Side-chain swaps in a minibinder against a helix-turn-helix regulator

The target is a bacterial helix-turn-helix transcriptional regulator, or possibly one domain of it.

Target sequence: MRDPEFREEYEALEPEYALIRQLIEIRREQNLTQAELARRIGIQRSHLARLESGDFNPTFQTLQKIAKGLGKKLTMTFS

Starting binder sequence: SPRARRRRLHRHFRRFLRRLVGGADPEEVFREDARPIFEELAGSELLYQAFRRFFELQLKSAIIDGLITREQSREYLRRLEEEWREFVRER

Modelled complex:
């Protein structure tokens, strides 16, 4: 590899981006603004905005609130 | 450090995105706010591709919120690519 440091950095970003992608796709599917989704989940809109913009270390409890409010199950895997 | 770089990148990107989808002149935003982002990518095509995908997600979010149109989103992505290629050429 020409740049192993950048490779590792690149790979570390993908799980975060995958979570954000899922959240935005659910908003698109349900035609919900950030404000509407935050209200459904029971969190502050500013908190959801920071989460979607990658300014982000959600607690596990926050992730569970999101899943519950969306009618989804939270699953996590190591691969 | 990669962690410090990521933090700086996100700080620069938040300003860039807020202005871009918030009604500022896109020419001004790309001229003033794109270079600090590109500097944190360190000429890495891998990091740029990750950033570009992330930018696409934020533009989709902005479309859902009615802040920009699909045409604007396509234009901004094309413009980002052009600006990145010029930045890399200048290094």
């Amino acid at each position: 590899m020409r740049d192993p440091e950048f490779r590792e950095e690149y790979e570390a970003l993908e799980p975060e981006y995958a979570l954000i992608r899922q959240l935005i796709e659910i908003r698109r599917e349900q035609n919900l603004t950030q404000a509407e989704l935050a209200r459904r989940i029971g969190i502050q809109r500013s908190h959801l905005a920071r989460l979607e913009s990658g300014d982000f270390n959600p607690t596990f409890q926050t992730l569970q609130k999101i899943a519950k409010g969306l009618g989804k199950k939270l699953t996590m895997t190591f691969s | 450090s990669p962690r410090a770089r990521r933090r700086r990148l996100h700080r620069h990107f938040r300003r860039f995105l807020r202005r871009l989808v918030g009604g500022a002149d896109p020419e001004e935003v790309f001229r003033e706010d794109a270079r600090p982002i590109f500097e944190e990518l360190a000429g890495s095509e891998l990091l740029y591709q990750a950033f570009r995908r992330f930018f696409e997600l934020q533009l989709k979010s902005a479309i859902i919120d009615g802040l920009i149109t699909r045409e604007q989103s396509r234009e901004y992505l094309r413009r980002l690519e052009e600006e990145w290629r010029e930045f890399v050429r200048e290094r």

Every structure and binding change described here is a computational prediction, not a measurement.

1. Problem: Could R6N, A50F and S61L together boost predicted binding over the starting design, the first reference? Solution: No, they likely reduce it sharply. In the reference, binder Arg6 forms a salt bridge with target Glu16, binder Ala50 rests against target Tyr10, and binder Ser61 hydrogen-bonds to target Arg27 and Glu52. The variant cannot be placed reliably on the target. The lost charge, lost hydroxyl or added bulk could each be responsible.

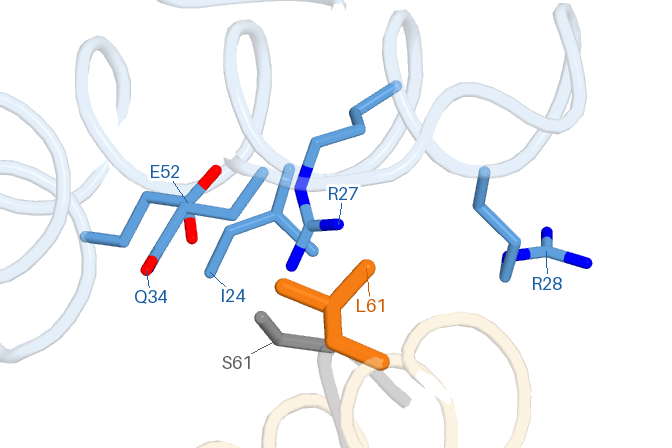
Binder swap S61L, with the old side chain in gray, the new one in orange and target residues, including Ile24, Arg27 and Glu52, in blue. Throughout, dashed lines are the polar contacts of just the one model drawn; some don't hold up in repeat predictions, and the text doesn't count them.

2. Problem: Does R53E bring about stronger predicted binding than the reference shows? Solution: Yes, stronger binding is predicted. Binder Arg53, in helix 3, hydrogen-bonds to target Tyr10. The glutamate gives up that bond and sits near the like charge of target Glu14. Both changes would ordinarily be unfavorable, so the contacts do not explain the gain. The R53E design becomes the reference.

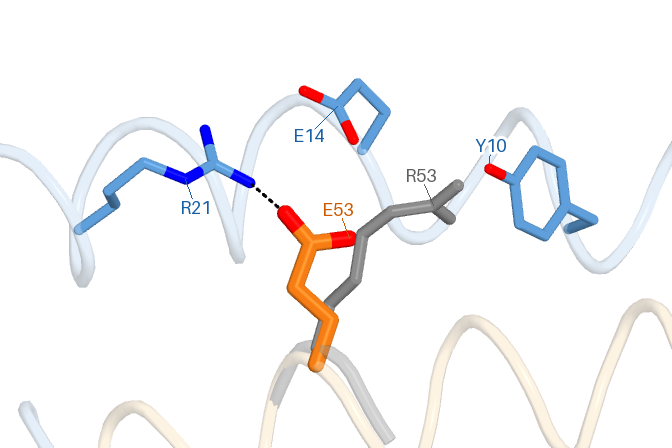
Binder swap R53E beside target Tyr10, Glu14 and Arg21.

3. Problem: Does I64T leave modelled binding intact? Solution: No, it is predicted to impair binding. Binder Ile64, in helix 3, lies against target Arg27 and Arg28, whereas threonine only grazes these and target Leu32 and Thr33. Arginine has a hydrocarbon stretch beneath its charged tip, which the larger, nonpolar isoleucine probably covers better. The reference keeps Ile64.

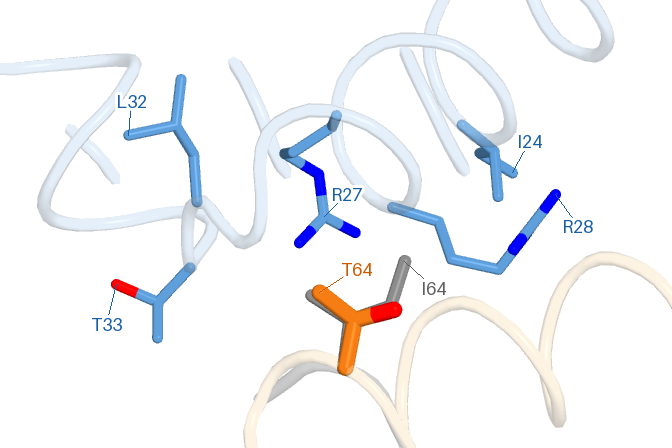
Binder swap I64T among target Arg27, Arg28, Leu32 and Thr33.

4. Problem: Is the variant with P2A, F51M and K60E worth pursuing? Solution: Not for binding, which is computed to be about unchanged. Binder Lys60 only brushes target Ile24, while Glu60 settles against it and forms a salt bridge with target Arg28. Binder position 2 shifts from target Glu9 to Glu5 and Phe6, and binder Met51 gains a faint contact with target Tyr10. Meanwhile, binder Arg5 and Arg6 lose their salt bridges, so gains and losses may cancel. None of the swaps is kept here.

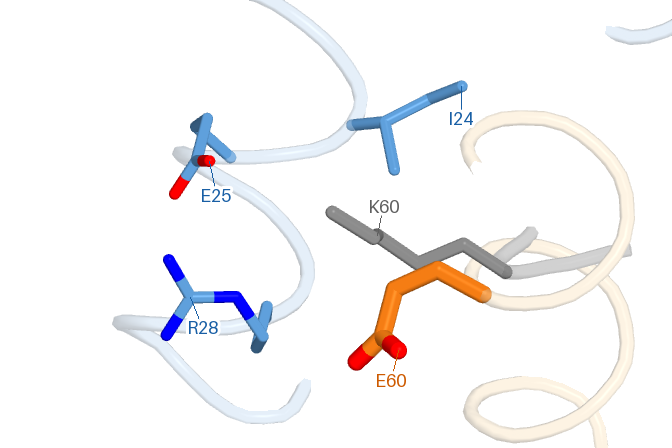
Binder swap K60E with target Ile24, Glu25 and Arg28.

5. Problem: Do E45K, E53W and I64G give better predicted affinity than the reference has? Solution: No, the predicted affinity is far poorer. In the reference, binder Glu45 skims target Asp3, binder Glu53 sits near target Glu14, and binder Ile64 covers target Arg27 and Arg28. No dependable complex emerges for the variant. Glycine removes a packing side chain and tends to destabilize helices, but its share of the loss cannot be isolated. The reference stands.

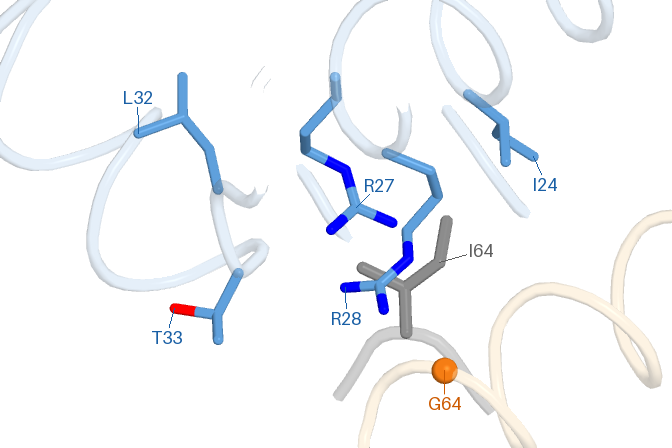
Binder swap I64G near target Ile24, Arg27 and Arg28.

6. Problem: Could F54H tighten the binder's predicted hold on the target? Solution: No, binding likely stays level. Binder Phe54, in helix 3, nestles against target Tyr17, Ile20 and Ser53. Histidine keeps these contacts and adds a hydrogen bond to the backbone of target Ser53, while binder Arg14 loses its packing against target Asp55. The new bond may only repay the cost of taking a polar ring out of water. The reference is unchanged.

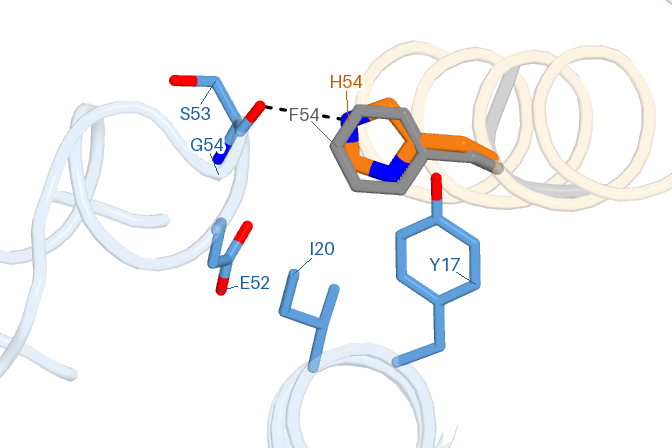
Binder swap F54H with target Tyr17, Ile20 and Ser53.

7. Problem: Does D65L bring about stronger computed binding? Solution: No, computed binding weakens greatly. Binder Asp65, in helix 3, forms salt bridges with target Arg27 and Arg45, lies against target Thr33 and Gln34, and hydrogen-bonds to the latter's backbone. With leucine, the binder has no trustworthy placement. Leucine offers neither charge nor side-chain hydrogen bonds, which this positively charged patch appears to need. The binder keeps Asp65.

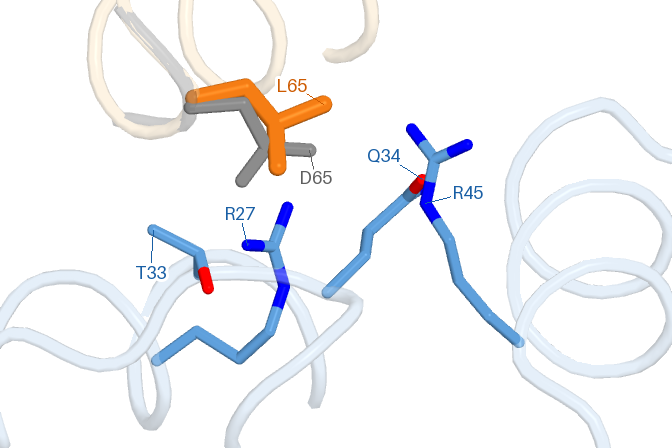
Binder swap D65L, overlaid on the earlier design's pose, with target Arg27, Thr33, Gln34 and Arg45.

8. Problem: Do S44K, E53T and I64D leave predicted binding intact? Solution: No, they are expected to impair it severely. Binder Ser44, in a loop, hydrogen-bonds to target Asp3 and touches target Phe6, while binder Glu53 lies near target Glu14 and binder Ile64 against target Arg27 and Arg28. The variant's bound arrangement is uncertain. Aspartate might seem suited to the arginines, but it sacrifices nonpolar packing, and either of the other swaps could also hurt. All are dropped.

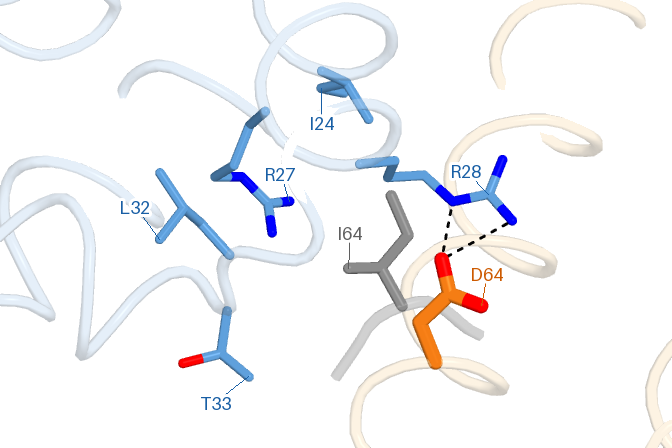
Binder swap I64D near target Ile24, Arg27 and Arg28.

9. Problem: Is the variant with H10Q, F54H and K60E worth pursuing? Solution: Yes, it is predicted to bind better. Binder Gln10, in helix 1, preserves the hydrogen bond that histidine makes to the backbone of target Gly54. Binder His54 adds one to the backbone of target Ser53 but loses contact with target Ile20. Binder Glu60 sits more snugly on target Ile24 than lysine does and pairs with the opposite charge of target Arg28. The added polar contacts plausibly help, though no single swap can be credited. This design becomes the reference.

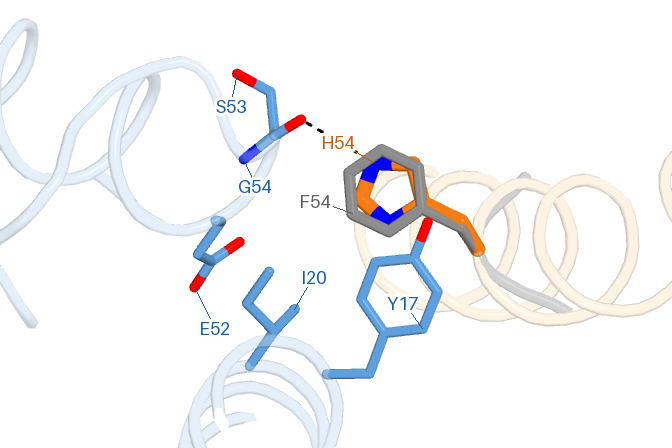
Binder swap F54H beside target Tyr17, Ile20, Ser53 and Gly54.

10. Problem: Do E45P, L46F and S61E give better modelled affinity than the reference has? Solution: No, modelled affinity is much poorer. In the reference's helix 3, Glu45 grazes target Asp3, Leu46 fits against target Asp3, Arg7 and Tyr10, and Ser61 bonds to target Arg27 and Glu52. The variant yields no reliable docking. Proline may disturb the helix, phenylalanine may crowd its neighbors, or the new glutamate may repel target Glu52. The reference stands.

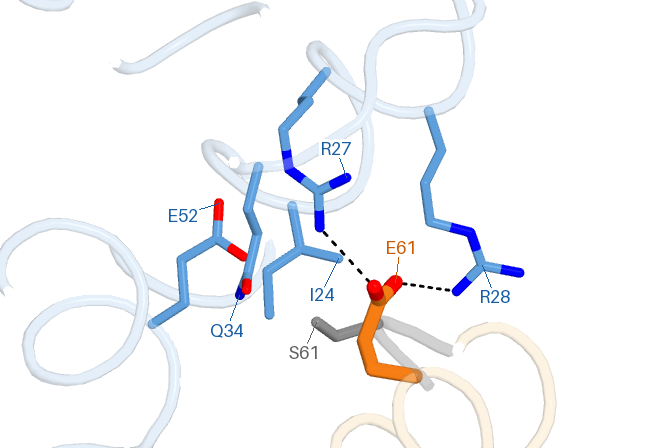
Binder swap S61E with target Ile24, Arg27 and Glu52.

11. Problem: Could S73A boost predicted binding? Solution: No, binding likely stays about the same. Binder position 73 is in helix 4, where neither serine nor alanine makes a lasting contact with the target, so the hydroxyl probably matters little to the interface. The swap is not kept.

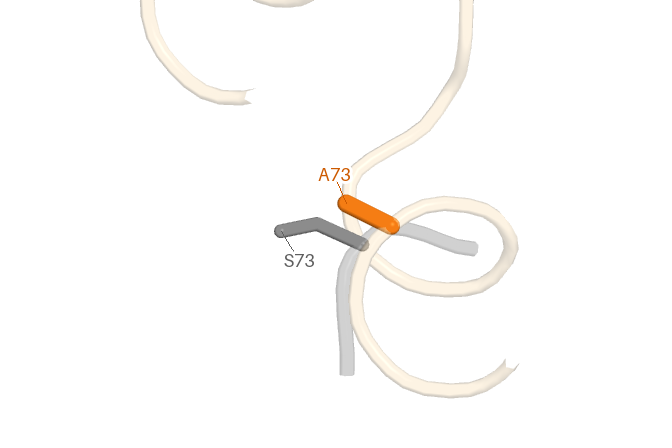
Binder swap S73A, with no target residue near enough to draw.

12. Problem: Does S61T bring about stronger predicted binding than the reference shows? Solution: No, predicted binding weakens sharply. Binder Ser61 rests on target Ile24 and hydrogen-bonds to target Arg27 and Glu52, but threonine makes only glancing contact with them. Binder Asp65 also loses its contact with target Thr33 and its bond to the backbone of target Gln34. Threonine retains a hydroxyl, so the likely trouble is its extra methyl group in a tight space. The binder keeps Ser61.

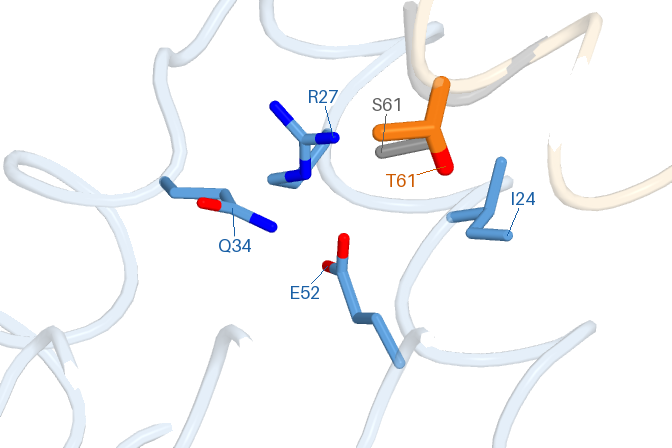
Binder swap S61T with target Ile24, Arg27, Gln34 and Glu52.

13. Problem: Do R5Y, Q49M and S61W leave computed binding intact? Solution: No, they are predicted to impair it heavily. Tyrosine cannot reproduce the salt bridge from binder Arg5 to target Glu9, while binder Gln49 has only a light touch on target Tyr10 to lose. The variant has no credible bound structure. If threonine crowds binder position 61, tryptophan should fit worse still, though this design does not isolate it. The swaps are discarded.

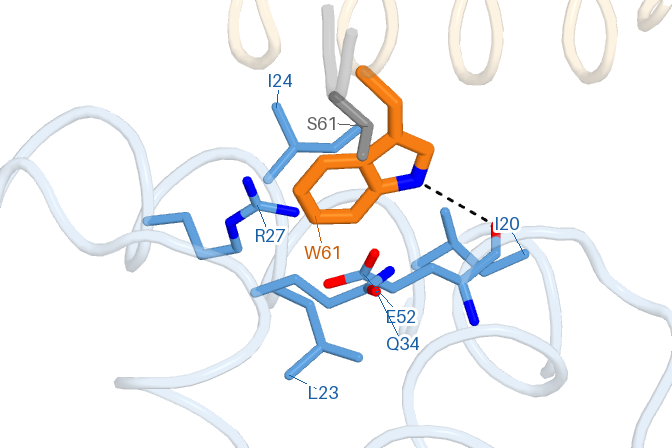
Binder swap S61W among target Ile20, Leu23, Ile24, Arg27 and Glu52.

14. Problem: Is the P2A variant worth pursuing? Solution: No, it is predicted to bind worse. Binder Pro2, at the start of helix 1, leans on target Glu9, whereas alanine meets target Glu5 and Phe6. Proline's rigid ring may help position the end of the helix. The same swap may therefore be masking a gain from its companions in design 4. The reference keeps Pro2.

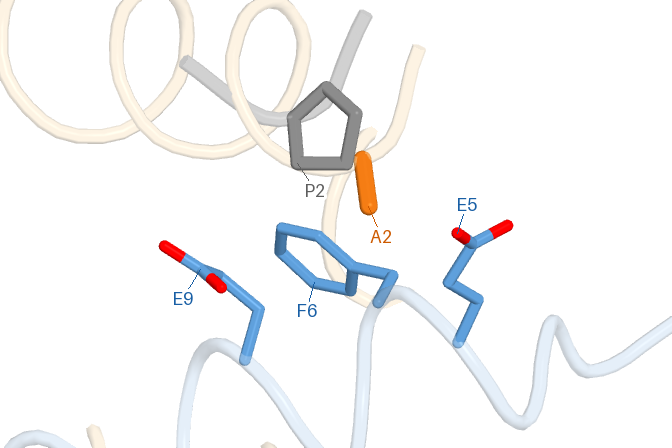
Binder swap P2A with target Glu5, Phe6 and Glu9.

15. Problem: Do P2A, R11A and E60K give better expected affinity than the reference has? Solution: No, poorer affinity is expected. Binder Ala2 again shifts to target Glu5 and Phe6, binder Lys60 gives up the bridge to target Arg28, and binder position 11 has no stable contact either way. Binder Arg5 switches its salt bridge from target Glu9 to Asp3, and binder Arg6 loses its bridge to target Glu16. Since P2A alone is unfavorable, the cost of E60K remains unclear. Nothing is carried forward.

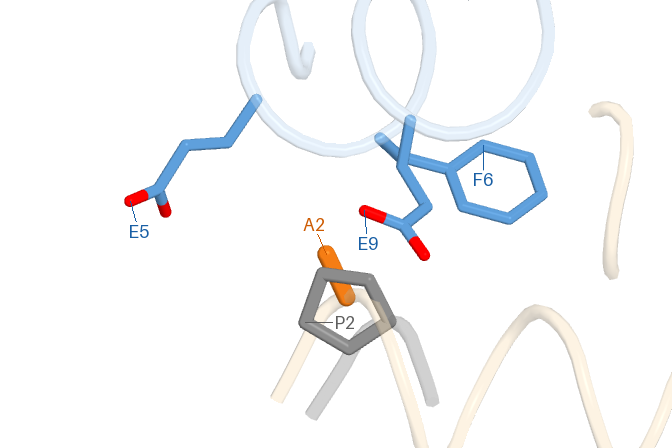
Binder swap P2A beside target Glu5, Phe6 and Glu9.

16. Problem: Could L77A strengthen the binder's modelled grip? Solution: No, binding likely stays level. Neither leucine nor alanine at binder position 77, in helix 4, consistently reaches the target, which probably explains the indifference. The reference keeps Leu77.

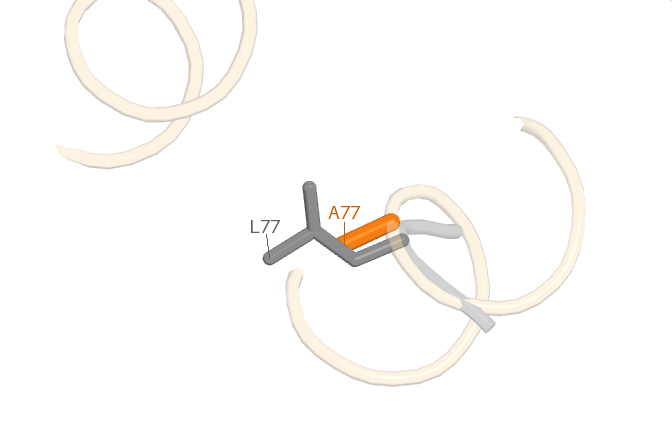
Binder swap L77A, with no target residue close enough to show.

17. Problem: Do S44N, E53R and Q58E bring about stronger predicted binding? Solution: No, predicted binding is far weaker. Binder Asn44 lacks serine's hydrogen bond to target Asp3, and nearby binder Leu46 loses contact with target Asp3 and Arg7. Binder Arg53 regains its bond to target Tyr10 but reverses the favorable swap of design 2. Binder Gln58 bonds to the backbone of target Glu52, whereas Glu58 bonds to that of target Ser53 and brings a like charge near target Glu52. Any of these could contribute, and the reference stands.

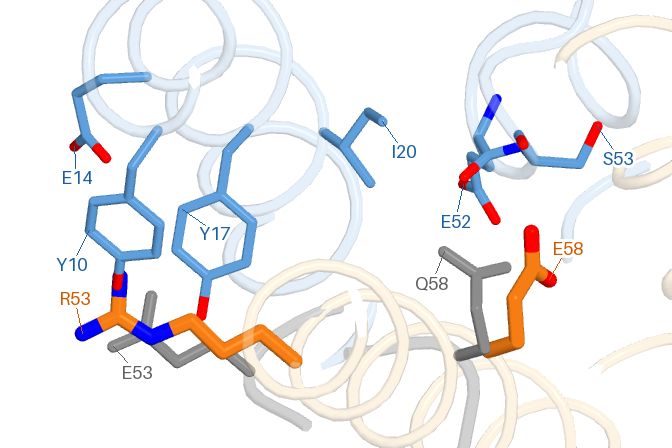
Binder swaps Q58E and E53R with target Tyr10, Tyr17, Glu52 and Ser53.

18. Problem: Does R91Q leave predicted binding intact? Solution: Yes, it is computed to be essentially untouched. Position 91 is the binder's C-terminal residue and forms no persistent contact with the target as arginine or glutamine, so its charge seems dispensable. The swap is not adopted.

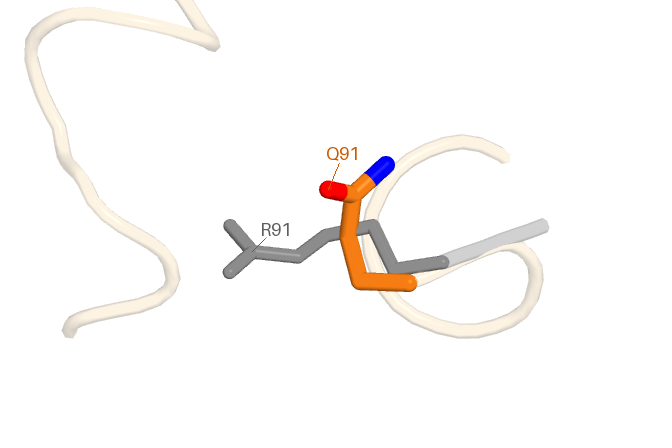
Binder swap R91Q, with no target residue close enough to appear.

The best design overall is design 9, which carries H10Q, R53E, F54H and K60E. It has a confidently modelled interface and is predicted to bind far better than the start.

Final binder sequence: SPRARRRRLQRHFRRFLRRLVGGADPEEVFREDARPIFEELAGSELLYQAFREHFELQLESAIIDGLITREQSREYLRRLEEEWREFVRER

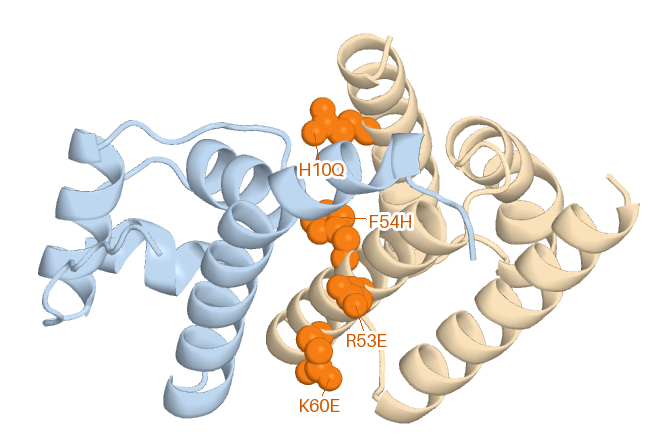
The whole final complex, with the target in pale blue, the binder in pale orange and the side chains that differ from the start as orange spheres.

The predictions favor a binder whose helix 3 fits closely around target Arg27. Single swaps give the clearest evidence: binder position 61 favors a small serine bonding to target Arg27 and Glu52, position 64 a nonpolar isoleucine against target Arg27 and Arg28, and position 65 an aspartate pairing with target Arg27. Elsewhere on the binder, proline is favored over alanine at position 2, and glutamate over arginine at 53, the latter for no reason evident in the contacts.

Binder Gln10 and His54, which bond to the target backbone, and Glu60, which pairs with target Arg28, are supported only as a group. Combined swaps also suggest, less firmly, keeping binder Arg5 and Arg6 opposite target Glu9 and Glu16, binder Ser44 and Leu46 by target Asp3, and a neutral Gln58 on the binder beside target Glu52. The swaps at binder positions 73, 77 and 91 make little predicted difference. Above all, the predictions favor avoiding extra bulk at binder position 61, a smaller or polar side chain at 64, and a nonpolar replacement for the acid at 65.